Nanobody mutations at a 10 kDa chaperonin interface

The target, the 10 kDa chaperonin from Rhodospirillales: MAIAERVIFQPYVEAKRGGGVKPGLPVACRSPEDGQRRAEKAMAGGMIVGGHVVRIMADEDAGDYGEPEFLHVYGRVPEAA

The starting nanobody: DVQLVESGGGLVQPGGSLRLSCAASGFTFSSYTMGWFRQAPGKEREFIGAIMARINVEFYAVSVKGRFTISRDNSKNTLYLQMNSLRPEDTAVYYCAALRGLGALRKGNFDYWGQGTLVTVSS

A model of the two together, with the target as the first chain:
Amino acid sequence: MAIAERVIFQPYVEAKRGGGVKPGLPVACRSPEDGQRRAEKAMAGGMIVGGHVVRIMADEDAGDYGEPEFLHVYGRVPEAA
Amino acid sequence: DVQLVESGGGLVQPGGSLRLSCAASGFTFSSYTMGWFRQAPGKEREFIGAIMARINVEFYAVSVKGRFTISRDNSKNTLYLQMNSLRPEDTAVYYCAALRGLGALRKGNFDYWGQGTLVTVSS
């Protein structure tokens, strides 16, 4: 079983007229630490209103993608469900 | 109440392209992870790809990676599957599926399913 770690920084930007947030372009990260660094820099720079650092464990040969794990949450993010 | 309706299936030559659509109703589209599965005759339904709720991240099965592209348009409540470089082994009924929120991308984890659209790749 060859399980691979995929880490993504998902930024969020403000939707028009304060209608919440919408996802920006996700960034593939080398590691959870890389994702945290990118997210903190983006938050400090004022370029985004929120973000997630997300980890997914995948067995890509079997097409099995595990539950996304939200490692870090910054600022404003979309409501669940 | 919930409805997923696939369209765009048909007969296509090997190497060809086809775009599938899945119109969704009865739920808040952006709050659902949307996926595509397919089932060839006599085989188990298999995962093709998905796009996660609230995030832009896409996942693809190895057999279709680089050839298929999933996308969603939340303003139209529609999921898309662009299929390129089609092969005879891509022949199957293609199903749209929905999972509330986030979760594992296994067929047993998806709550809602369309009726499917047939794609036949044959010369």

The site consists mostly of target strands and loops. Binder F47, F59, Y60 and L105 gather around target Y65, while CDR2 also reaches target P23 and P68. Each chain is numbered sequentially, without an antibody scheme, and all mutations are in the binder. Structures and binding changes alike are computational predictions, not observations.

1. What do G103→R and R106→T do in CDR3? G103 grazes target G66, E67 and P68, and R106 forms a salt bridge with target D64. Predicted binding is about the same, so the start remains the current lead. R103 only brushes target E67, T106 has no steady partner, and binder F47 gains target G63. The salt bridge seems dispensable here, or its loss is offset.

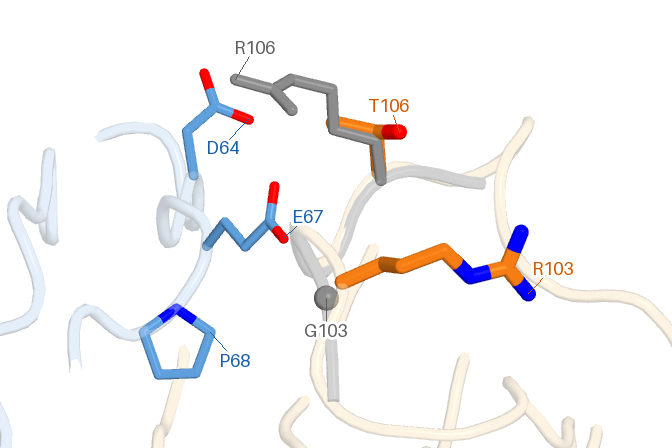
G103→R and R106→T near target D64, E67 and P68, with old side chains gray, new ones orange and target residues blue. These views use one predicted model apiece and draw its polar contacts as dashes; only those that persist from model to model count as bonds in the text.

2. CDR3's L105 rests against target Y65 and shares a backbone hydrogen bond with it, so how does L105→E fare? The predicted effect is neutral, and the mutation is not kept. The mutant cannot be placed reliably, leaving the result unexplained.

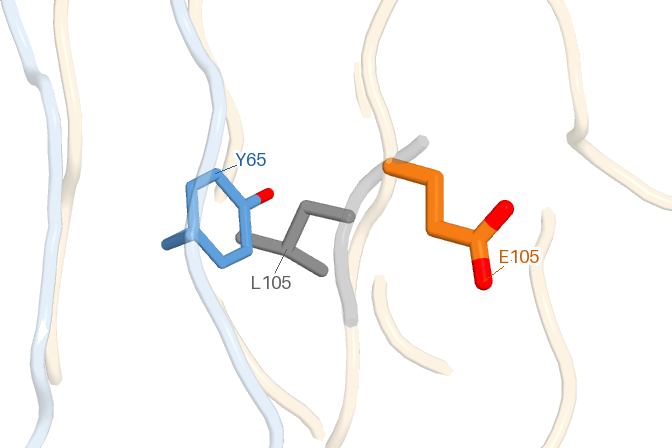
L105→E beside target Y65.

3. What follows from I55→F and N56→T in CDR2? I55 grazes target Y12, while N56 contacts target P23 and hydrogen-bonds to the target G24 backbone. Predicted binding hardly moves, and neither is kept. F55 gains a backbone hydrogen bond to target Y12 and meets target H52, F70 and A80, and binder V57 reaches target F70. T56 keeps target P23 but loses the hydrogen bond, perhaps cancelling those gains.

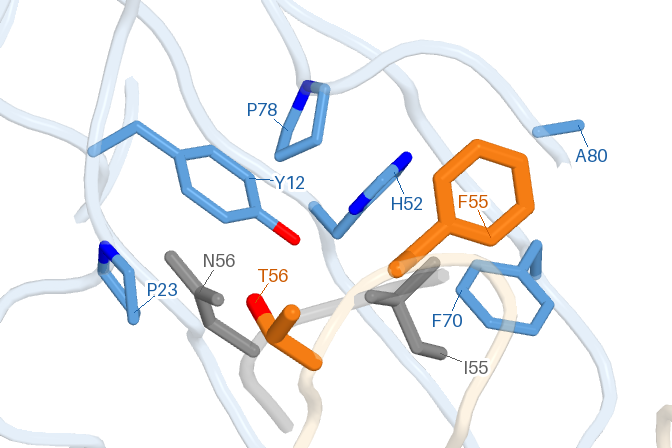
I55→F and N56→T near target Y12, P23, H52 and F70, with the old binder laid onto the new pose.

4. How do S31→M in CDR1 and G103→S in CDR3 affect the design? S31 has no lasting contact, and G103 skims target G66 to P68. The mutant is an equivalent predicted binder, so the current lead stays. Its pose is too uncertain to interpret.

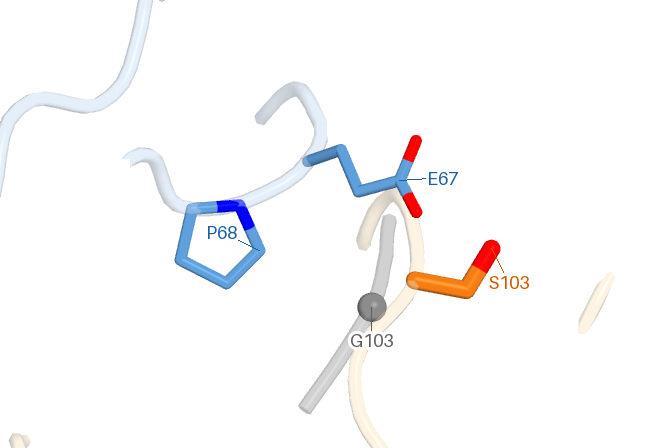
G103→S near target E67 and P68.

5. What about E58→L in CDR2 with A104→G in CDR3? E58 has no steady partner, and A104 lies against target G66. The modelled interface improves greatly, making this the current lead. L58 covers target P23 and P26 and forms a backbone hydrogen bond to target Q10, while G104 only skims the surface. Binder I55 gains a backbone bond to target Y12 and binder V57 meets target H52 and F70, though binder V62 leaves target E60. Leucine plausibly suits the nonpolar proline rings better than glutamate, but neither mutation is tested alone.

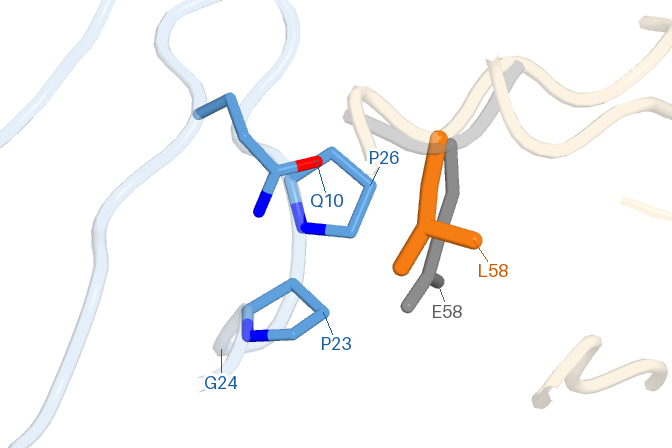
E58→L near target Q10, P23 and P26, with the old binder laid onto the new pose.

6. What happens with two aromatic residues, V57→F and G104→Y? V57 sits among target Q10, H52, V54 and F70, and G104 brushes target Y65 to E67. This mutant is predicted to bind far worse and is dropped. No dependable pose emerges, though crowding by either ring is plausible.

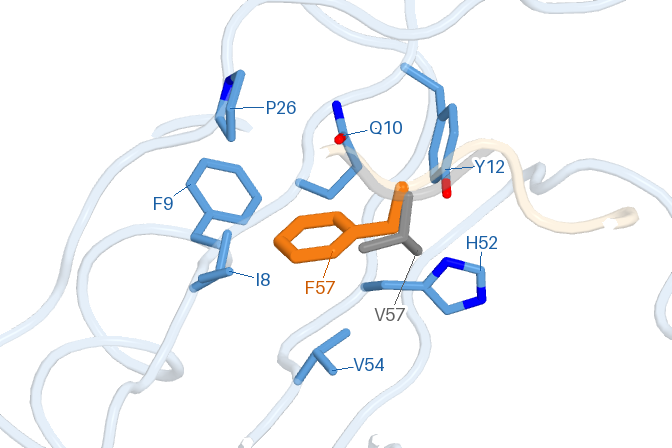
V57→F near target Q10, H52 and V54, laid onto the earlier design's pose.

7. With binder L58 engaging target Q10, P23 and P26, what does L58→I do? The predicted effect is strongly negative, and leucine stays. The new contacts are uncertain. Isoleucine branches closer to the backbone, which may fit poorly in this version of CDR2.

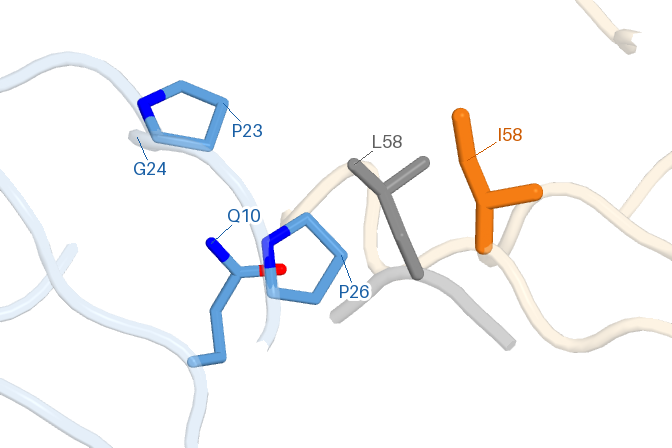
L58→I near target Q10, P23 and P26.

8. How do I55→L and R106→G fare together? I55 contacts target H52 and F70 and bonds through its backbone to target Y12, while R106 pairs with target D64. The mutant is a much poorer predicted binder and is set aside. Without a reliable pose, altered shape at 55, lost charge at 106 and a looser CDR3 all remain possible causes.

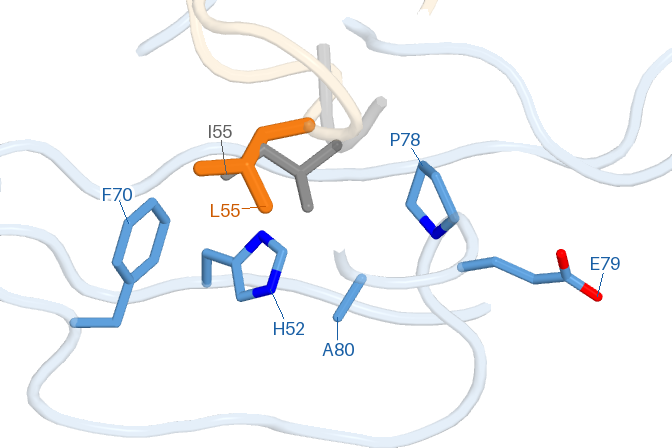
I55→L near target H52, F70 and A80, laid onto the earlier design's pose.

9. What comes of R54→F and L58→T in CDR2? R54 lies against target A80 and A81, and L58 covers target P23 and P26. The modelled interface deteriorates sharply, so the current lead stands. The mutant's placement is unresolved. Threonine offers the prolines less nonpolar surface, but losing arginine may matter too.

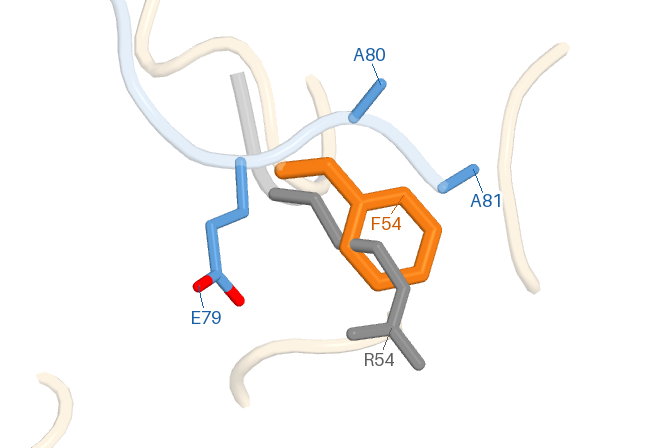
R54→F near target E79, A80 and A81, laid onto the earlier design's pose.

10. What is the effect of M52→Y and I55→R in CDR2? M52 touches target P68, and I55 engages target Y12, H52 and F70. The mutant is predicted to bind better and becomes the current lead. Y52 spans target I56 and P68, while R55 preserves isoleucine's contacts. Other contacts come and go, with binder Y60 gaining a backbone hydrogen bond to target R6. The broader ring may fill more space, although the two mutations cannot be separated.

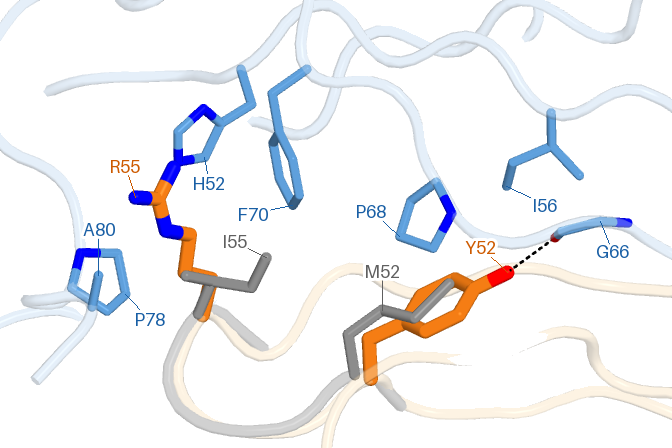
M52→Y and I55→R near target H52, I56, P68 and F70.

11. Where do Y52→I and V57→P take the design? Y52 contacts target I56 and P68, and V57 contacts target Q10, V54 and F70. Predicted binding is far worse, and both are discarded. There is no trustworthy pose, but proline could distort the backbone, and isoleucine lacks tyrosine's reach.

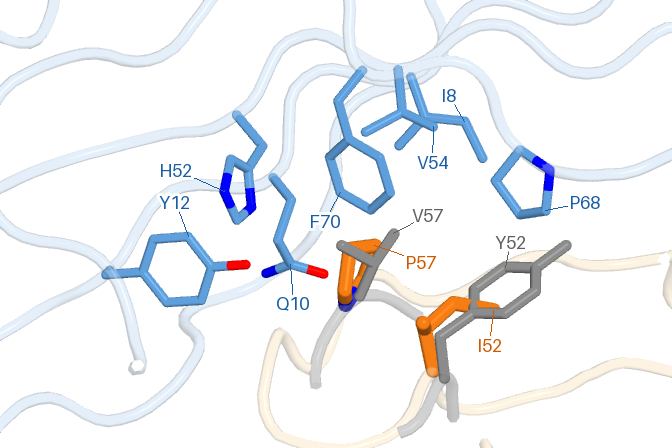
Y52→I and V57→P near target Q10, V54, P68 and F70.

12. What does L58→I do alongside binder Y52 and R55? L58 still engages target Q10, P23 and P26. This time the predicted effect is positive, and the mutant becomes the current lead. I58 keeps the same contacts, while binder R54 regains target A81 and binder F59 regains target I8. The contrast with mutant 7 suggests that neighbouring CDR2 residues determine which shape fits.

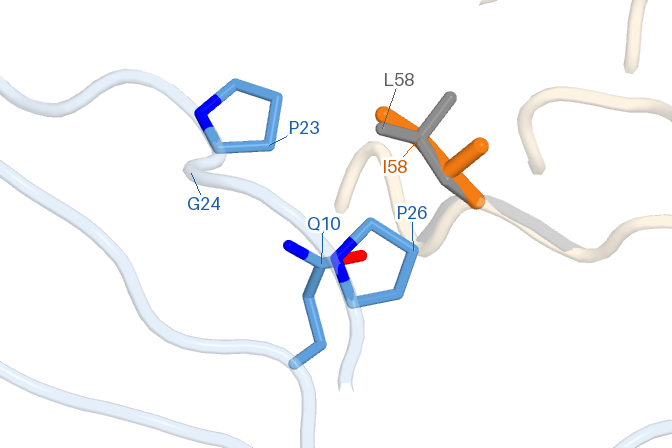
L58→I beside target Q10, P23, G24 and P26.

13. How does N56→L combine with the reversal I58→L? Both old residues touch target P23, and I58 also engages target Q10 and P26. The result is a poorer predicted binder, which is not kept. L56 adds target P78, and L58 retains isoleucine's contacts. Undoing the previous gain could explain the decline, so the role of L56 is unclear.

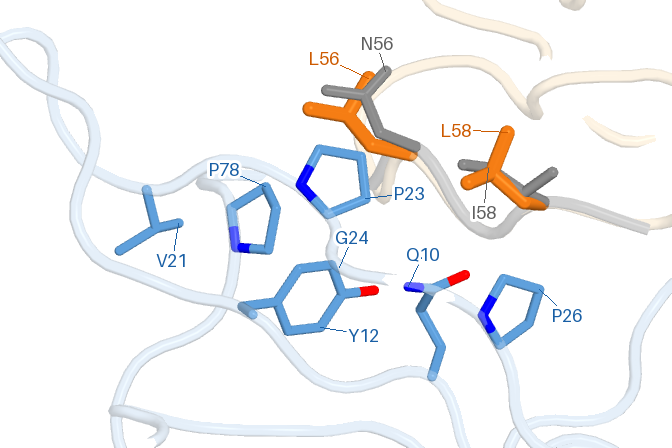
N56→L and I58→L near target Q10, P23, P26 and P78.

14. Binder R54 rests on target A80 and A81, so what does R54→M do alone? The modelled interface deteriorates greatly, and arginine stays. M54 holds only target A80. Arginine's positive charge may suit the acidic end of the target chain, although no salt bridge is modelled there.

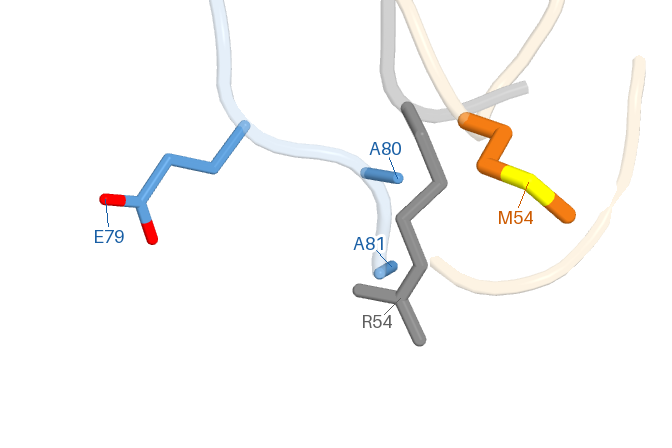
R54→M near target E79, A80 and A81.

15. What results from R55→G and R106→K? R55 engages target Y12, H52, F70 and A80, and R106 forms its salt bridge with target D64. The mutant is predicted to bind much worse and is dropped. G55 keeps just the backbone bond to target Y12, K106 merely brushes target G63 and D64, and binder R54 loses target A81. Since mutant 1 tolerates losing the bridge, lost packing at 55 seems the likelier cause, though it is not isolated.

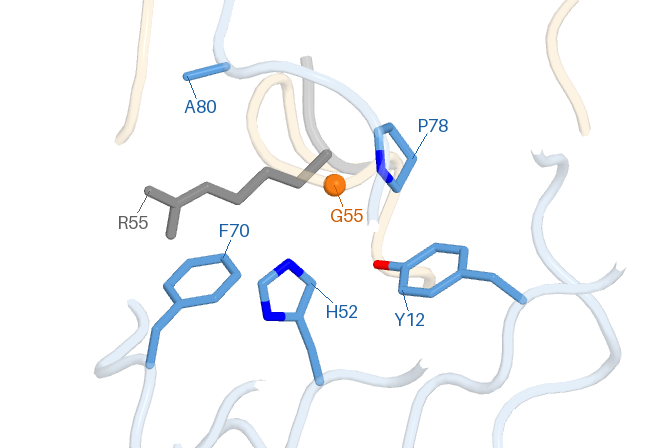
R55→G near target Y12, H52, F70 and A80.

16. What do F29→V in CDR1 and R54→F do? F29 makes no steady target contact, whereas R54 meets target A80 and A81. The predicted effect is strongly negative, and the current lead stays. F54 holds only target A81, while binder Y52 gains a hydrogen bond to the target G66 backbone. Arginine's loss is a likely cause, given mutant 14, but V29 could also disturb the nanobody's own packing.

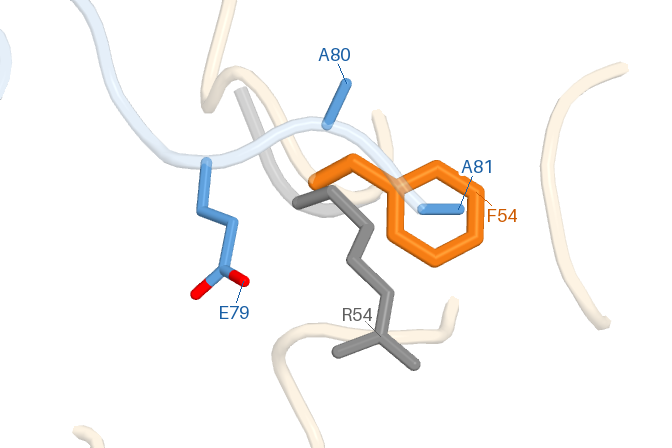
R54→F beside target E79, A80 and A81.

The best design is mutant 12, a far better predicted binder than the start, with a confidently modelled interface. It carries M52→Y, I55→R, E58→I and A104→G.

Its sequence: DVQLVESGGGLVQPGGSLRLSCAASGFTFSSYTMGWFRQAPGKEREFIGAIYARRNVIFYAVSVKGRFTISRDNSKNTLYLQMNSLRPEDTAVYYCAALRGLGGLRKGNFDYWGQGTLVTVSS

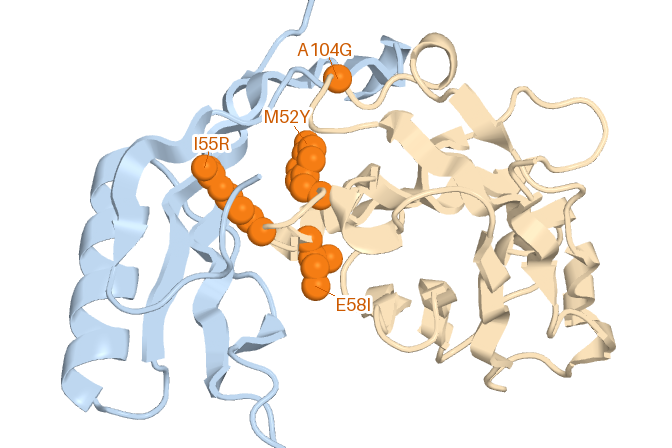
The final complex, with the target pale blue, the binder pale orange and side chains that differ from the start as orange spheres.

The predictions favor an interface carried mainly by CDR2. They prefer tyrosine at binder position 52 across target I56 and P68, arginine at 54 against target A80 and A81, and a substantial side chain at 55 over target H52 and F70. Compact valine suits binder position 57, and 58 calls for an aliphatic residue against target P23 and P26, with leucine or isoleucine preferred according to its neighbours. Backbone hydrogen bonds from binder positions 55, 58 and 60 reach target Y12, Q10 and R6. Binder F47, F59 and L105 surround target Y65, and binder R106 pairs with target D64, although the start tolerates changes at 105 and 106.

The predictions argue most directly against replacing binder R54. On the weaker evidence of paired mutations, they also disfavor isoleucine at 52, glycine or leucine at 55, phenylalanine or proline at 57, threonine at 58 and tyrosine at 104.